Substitutions in a minibinder against a Paenibacillus LytB domain protein

The target is the sporulation stage II protein D amidase enhancer LytB N-terminal domain-containing protein from Paenibacillus.

Target sequence: MSENKAINMAEQKIQSNSTNLNSDAVQPLSATNPTNALTLYITSTGTLKTLGFDAYAKDVLPNEWYASWKPEALKAGAVAIKSYAWYNVTYPRYPATSYGAHLTDKWENYQHYVPGSSHANTNAAVDSVSGIFMKNSNGVVFDTQYRAGTSGQAGTEGSGVLSQHGTQYLATNYSSWNYKAILGYYYNFSNKSNGYIQFTGSGSNPGPYSTNN

Starting binder: SEEEERRRRRARVVDILRNSDQLTISQIYAIFRALKNDYGYSPAELRSIYAEAKGEGDSEYLDEFLARQ

Folding the sequences together gives this model.
Amino acid sequence: MSENKAINMAEQKIQSNSTNLNSDAVQPLSATNPTNALTLYITSTGTLKTLGFDAYAKDVLPNEWYASWKPEALKAGAVAIKSYAWYNVTYPRYPATSYGAHLTDKWENYQHYVPGSSHANTNAAVDSVSGIFMKNSNGVVFDTQYRAGTSGQAGTEGSGVLSQHGTQYLATNYSSWNYKAILGYYYNFSNKSNGYIQFTGSGSNPGPYSTNN
Amino acid sequence: SEEEERRRRRARVVDILRNSDQLTISQIYAIFRALKNDYGYSPAELRSIYAEAKGEGDSEYLDEFLARQ
Repeated sequence: MSENKAINMAEQKIQSNSTNLNSDAVQPLSATNPTNALTLYITSTGTLKTLGFDAYAKDVLPNEWYASWKPEALKAGAVAIKSYAWYNVTYPRYPATSYGAHLTDKWENYQHYVPGSSHANTNAAVDSVSGIFMKNSNGVVFDTQYRAGTSGQAGTEGSGVLSQHGTQYLATNYSSWNYKAILGYYYNFSNKSNGYIQFTGSGSNPGPYSTNN
Repeated sequence: SEEEERRRRRARVVDILRNSDQLTISQIYAIFRALKNDYGYSPAELRSIYAEAKGEGDSEYLDEFLARQ
């Protein structure tokens, strides 16, 4: 029964399973260092937009994380959002490729990008982690999946899937944890990371690198 | 009938929400936005659907959605 696109797409996502396999195959050059920009298809206008990862993240983060959440939760979200986008720049896929883009603005296929939706709190988080992306233990971009999770629960350590509510839980209950520790909780020693995750930091805004902290 | 169709839609959405740990926050919002805007579900109906699927202790998603709308 076809009733509503959002309901149908959510049902398809739940029923759909795909295996993400790490590979020793030769990687594109963009797999080890993010590009400066991405191409986004805006579905409501049918237009392509070229923008930087920070500008992209500023219009995604407040729609995927609550702006009232802890700064370290927001920073973890910003890095996951940017790394997911970087992954899709490196390995473009349908439907974005049918429009000549890396991503679309739709949560059904990618992330919820809403032009002009930025918020001061989430912008501060994006700025704090400018130039910082995740890599797997081999120094390669990976599919930084995230899911809602459950309020008041950390989610599963090493799952390879960041819990959105879990980032807030961890930031609230472990005040000494920064966003890197939060990201490491989910992604370290997962099937996608193959060990400790690494962080970029040699780009336009060098932050903490792939070393511990 | 409309009532029967509404009951079927409710049951389908409850089933989807029982797997909400497979969805992002924005995807959960999209479902509730559709129920409210496209099918005219009241806040009470939305809370009832959520409670059946997830139990009352996890209503934060719904409260945040309703606050944004």

All structures and effects on binding described here are computed predictions, not measurements.

The first variant is D21S/R68K. Binder D21, in helix 1, only grazes target R147, while R68, in helix 4, lies against target Y66. Introducing the pair lowers the predicted affinity relative to the starting design, our baseline. The model cannot place this variant reliably. Lysine may cover the tyrosine ring less well than arginine's flat guanidinium, though the serine could also be responsible.

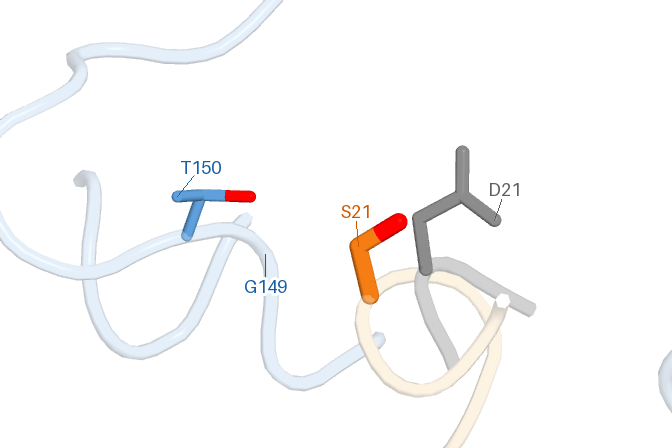
D21S near target G149 and T150, with the old side chain in gray, the new one in orange and target residues in blue. Dashes in these pictures mark polar contacts in a single prediction; the discussion ignores those that don't recur across predictions.

In R33N/Y39R, both sites are in the binder's helix 2, where R33 has no lasting contact and Y39 rests on target N4. If tested, this variant would probably come out behind the baseline. Its pose is uncertain, so it is only a guess that a flexible, charged arginine replaces the ring on N4 poorly.

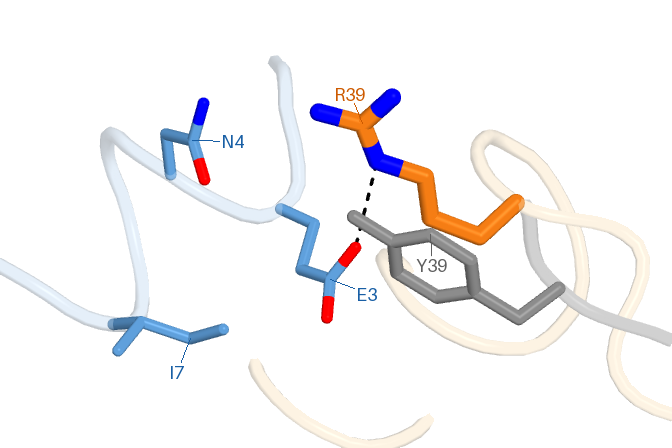
Y39R with target E3, N4 and I7.

R33W/R68K puts a large aromatic at that same uncommitted position 33 and again replaces the arginine on target Y66. It renders the binder less potent in the prediction, with no dependable pose. Both variants carrying K68 have now fallen behind, which casts suspicion on the lysine without isolating it.

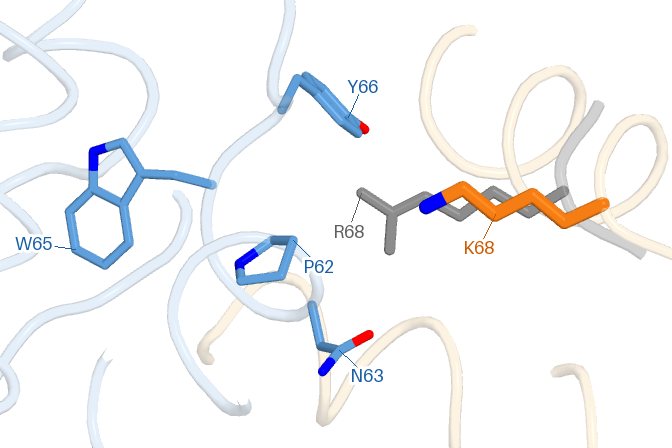
R68K with target P62, N63, W65 and Y66.

Y29T/L35M also alters helix 2. Binder Y29 packs against target Y66 and hydrogen-bonds to it, and L35 just brushes target I7. Introducing these substitutions leaves the predicted affinity about unchanged, so the baseline stands. T29 loses hold of Y66, and M35 is as peripheral as the leucine. Binder Y61 also lets go of the target, but binder I31 reaches target I7 and binder D58 hydrogen-bonds to target S151, which may offset the losses.

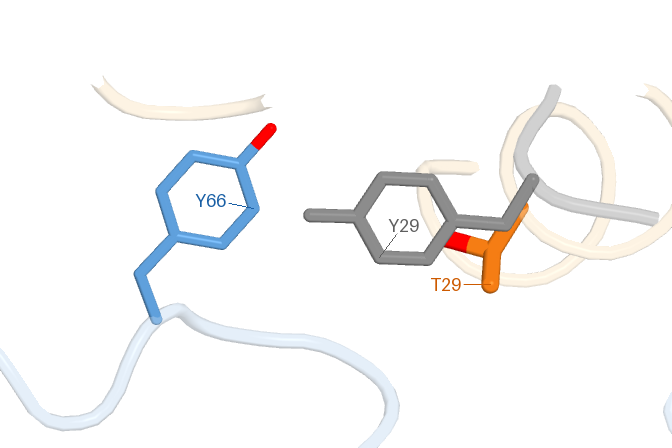
Y29T beside target Y66.

I28L/R68M changes binder I28, a helix 2 residue at the fringe of target A148, along with the arginine on target Y66. This variant is expected to finish behind the baseline, and its position on the target is unresolved. Methionine, like lysine, lacks the guanidinium, which fits a role for R68, although moving the branch point at 28 might disturb the binder's own packing.

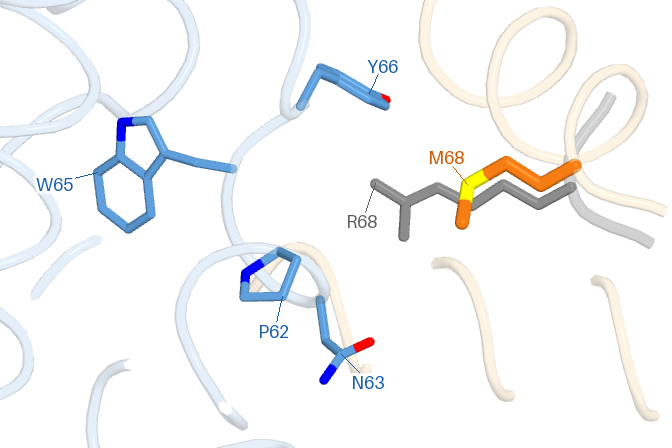
R68M, laid onto the earlier design's pose, with target P62, N63, W65 and Y66.

D21W/Y61F combines the lightly engaged D21 with binder Y61 in helix 4, which packs against target A148 and H165 and hydrogen-bonds to the backbone of G149. The pair makes the modelled binder less potent. No trustworthy pose emerges. Phenylalanine keeps the ring's bulk without its hydroxyl, and tryptophan may crowd the nearby target loop, but I cannot separate the two.

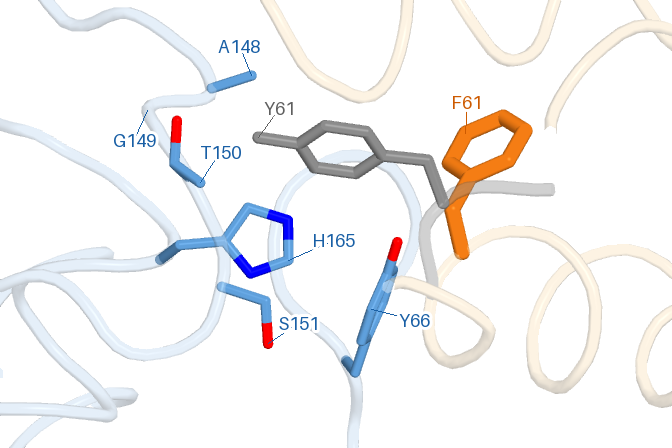
Y61F with target Y66, A148, G149, S151 and H165.

Next is R12Q/I25Q. Binder R12, in helix 1, lies on target I7, hydrogen-bonds to N8 and forms a salt bridge with E11. Binder I25, at the start of helix 2, nestles among target Y66, A148, Q164 and H165, with a backbone hydrogen bond to Q164. Introducing both glutamines sharply reduces the predicted affinity and leaves no convincing pose. Losing a charge pair while putting a polar amide into a snug packing site plausibly weakens two anchors at once.

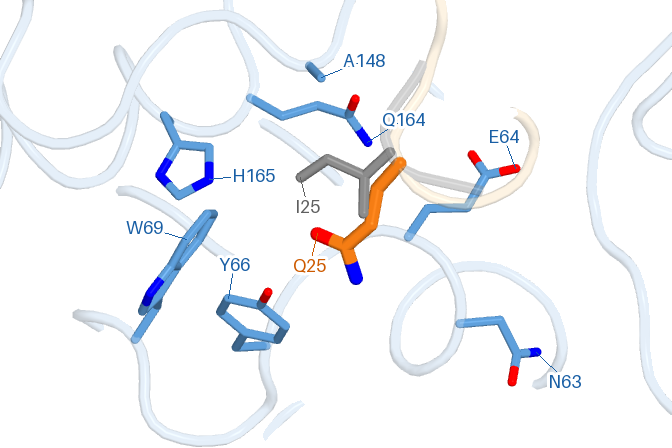
I25Q among target Y66, W69, A148, Q164 and H165.

E60Q/Y61T changes neighbors in helix 4. Binder E60 hydrogen-bonds to target S151 and leans on H165, while Y61 sits against target A148, G149 and H165. In a test, this variant should be about level with the baseline, and it is not kept. Q60 retains the bond to S151 and meets target Y66, and T61 hydrogen-bonds to Y66 and H165. Binder D21 now pairs backbone to backbone with target G149. Against that, binder Q27 and Y29 lose their hydrogen bonds to target W107 and Y66, respectively, so gains and losses may cancel.

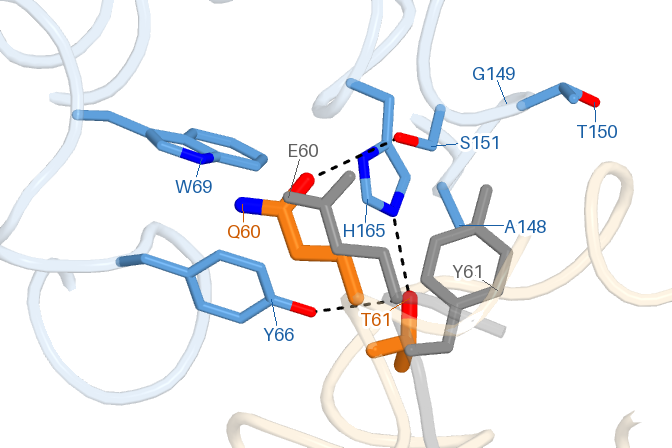
E60Q/Y61T with target Y66, W69, G149, S151 and H165.

R9K/L35A shortens binder R9, which forms a salt bridge from helix 1 to target E3, and L35, at the edge of target I7. The binder is predicted to be neither more nor less potent, and the baseline stays. Neither new residue keeps a stable contact, and binder Y61 slips off target A148 and G149. Binder I31, A34 and Y39 close in on target I7, however, so the salt bridge seems dispensable, at least alongside this repacking.

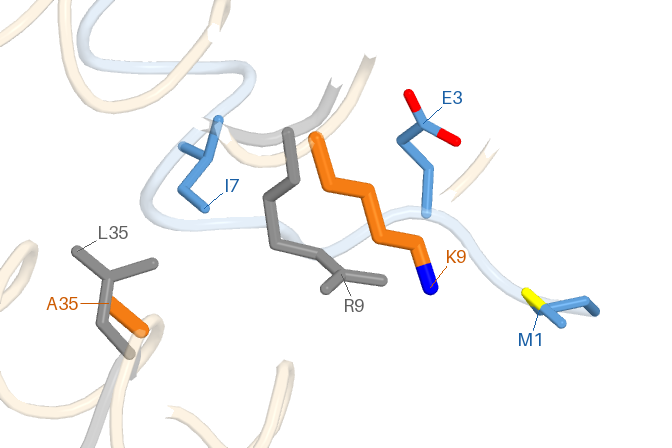
R9K/L35A with target M1, E3 and I7.

In S26M/E64W, binder S26 in helix 2 hydrogen-bonds to the target's E64 and touches H112, while the binder's own E64, in helix 4, packs against target Y66. Introducing these larger residues weakens the predicted binding, and the model settles on no clear pose. Methionine cannot replace the serine's hydroxyl and may not fit its space, though the tryptophan could contribute too.

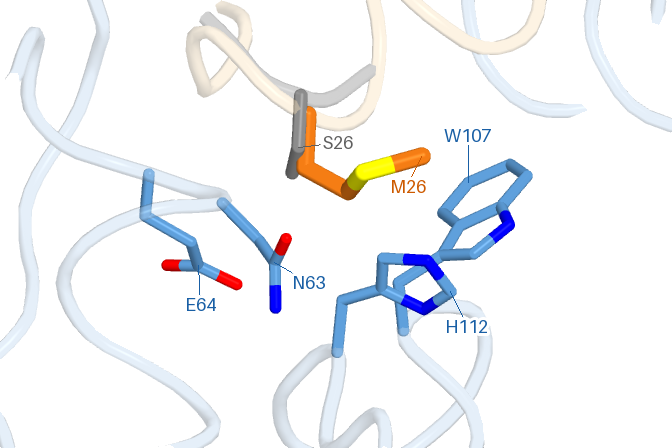
S26M with target N63, E64, W107 and H112.

Q22N/E60M involves binder Q22, which ends helix 1 against target I14 and makes a backbone hydrogen bond with R147, and E60, the partner of target S151 and H165. If tested, it should trail the baseline. Without a reliable pose, I can only suggest that asparagine falls short of I14, or that methionine lacks the polar tip that glutamate and glutamine offer S151.

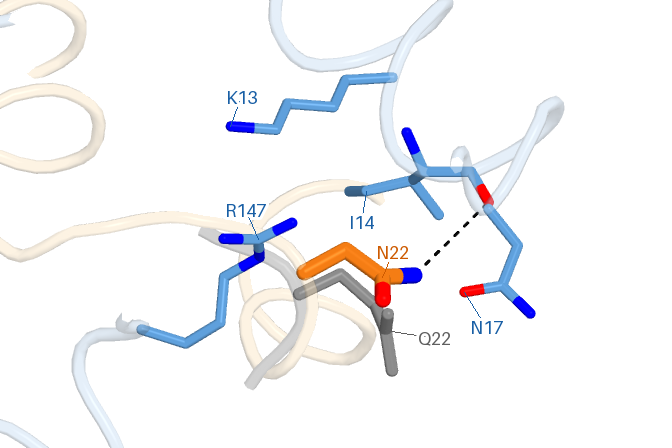
Q22N with target K13, I14, N17 and R147.

T24H/E60N replaces binder T24, which rests on target Y146 from the loop between helices 1 and 2, and again the glutamate that reaches target S151. This renders the binder less potent by prediction, with its placement uncertain. Histidine may be too bulky for the turn, and asparagine, although polar, may be too short at 60.

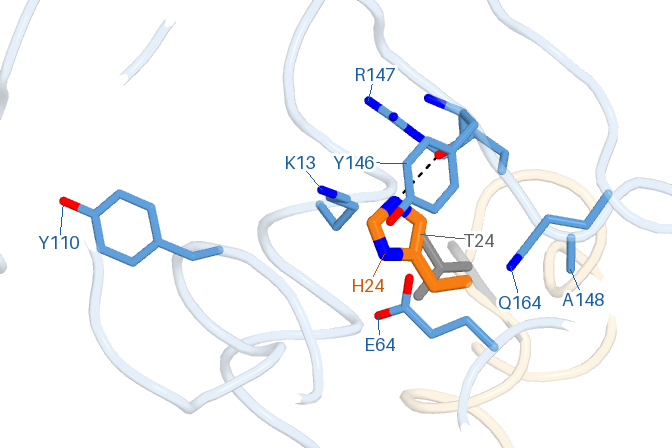
T24H with target K13, E64, Y146, R147 and Q164.

D21E/Y61D lengthens the binder aspartate that skims target R147 and removes the tyrosine lying against target A148, G149 and H165. Introducing the pair greatly increases the predicted affinity, and it becomes the baseline. D61 hydrogen-bonds to target Y66 and H165, E21 packs against G149 and pairs with its backbone, and binder Q22 gains a backbone hydrogen bond with target N17. A small polar residue at 61 may free G149 for position 21. Yet E60Q/Y61T made similar contacts with no net benefit, so contacts alone do not explain the size of the gain, and neither substitution can claim it separately.

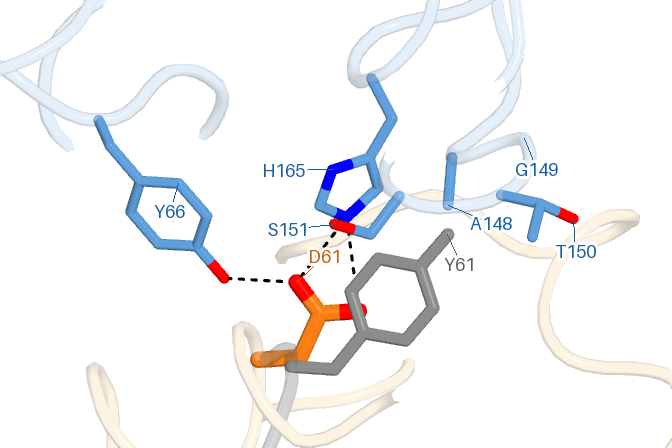
Y61D with target Y66, A148, G149, S151 and H165.

On this background, Y29I/E64R changes two binder residues that both pack against target Y66. It is expected to fall behind the new baseline. I29 scarcely reaches the ring, while R64 stays on it and adds a hydrogen bond to target S68. Binder D58 picks up target T150, but binder E21 loses G149 and Q22 loses its bond to N17. Since T29 also left Y66 at no net cost, these more distant losses may matter more than the missing ring.

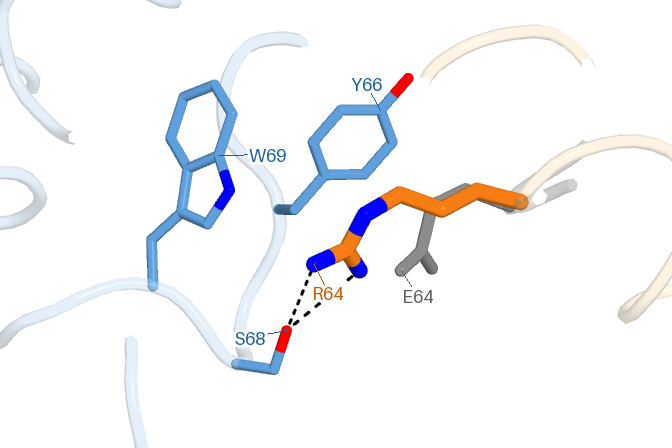
E64R with target Y66, S68 and W69.

Y29H/R33E again replaces binder Y29, which in this baseline packs on target Y66 without a hydrogen bond, together with R33, now just within reach of target W107 and H112. The pair renders the binder more potent in the prediction and is kept. H29 both packs against Y66 and hydrogen-bonds to it, a plausible advantage of a compact polar ring. E33 makes no persistent contact, but an indirect effect of the charge reversal cannot be excluded.

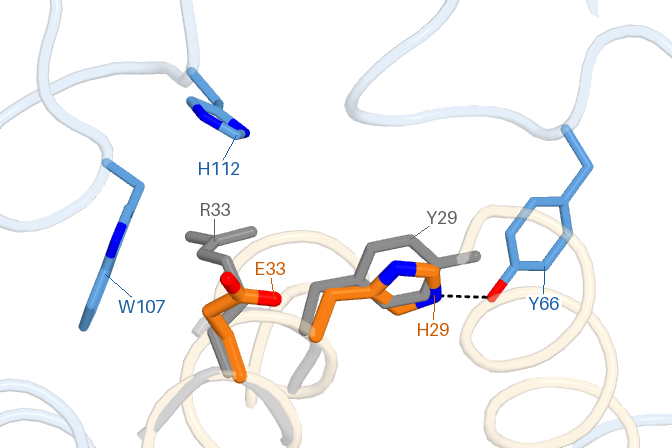
Y29H/R33E with target Y66, W107 and H112.

The best design is therefore D21E/Y29H/R33E/Y61D, with a confidently modelled interface and far stronger predicted binding than the start.

Final binder: SEEEERRRRRARVVDILRNSEQLTISQIHAIFEALKNDYGYSPAELRSIYAEAKGEGDSEDLDEFLARQ

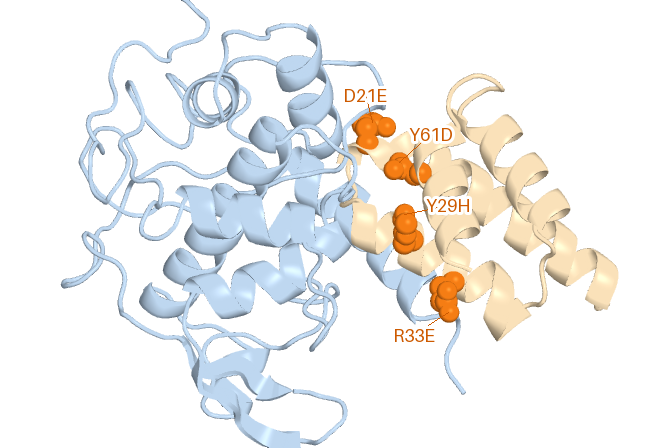
The whole final complex, with the target in pale blue, the binder in pale orange and the side chains that differ from the start as orange spheres.

The predictions favor a binder that grips both the target's N-terminal helix and the surface around its Y66 and H165, although every substitution was tried in a pair, so single-residue preferences remain inferences. Along the target helix, binder R12 supplies a positive charge for E11, while V13, I16, L23 and I31 provide aliphatic cover for I7, A10 and I14. Binder residues 21 to 23 make backbone hydrogen bonds with the target loop from R147 to G149. In the middle, the favored binder residues are a compact T24, a hydrophobic I25 and a small hydroxyl-bearing S26, with Q27 and A30 against target W107.

Around target Y66 and H165, the predictions favor a polar ring at binder position 29, a long polar side chain at 60 that reaches target S151, and a short acidic one at 61, the last together with glutamate at 21. Binder E64 and R68 are best left against Y66, whereas positions 9 and 35 appear tolerant. The changes to avoid are, above all, glutamines at both 12 and 25, and more tentatively added bulk at 24 or 26, methionine or asparagine at 60, and lysine or methionine at 68.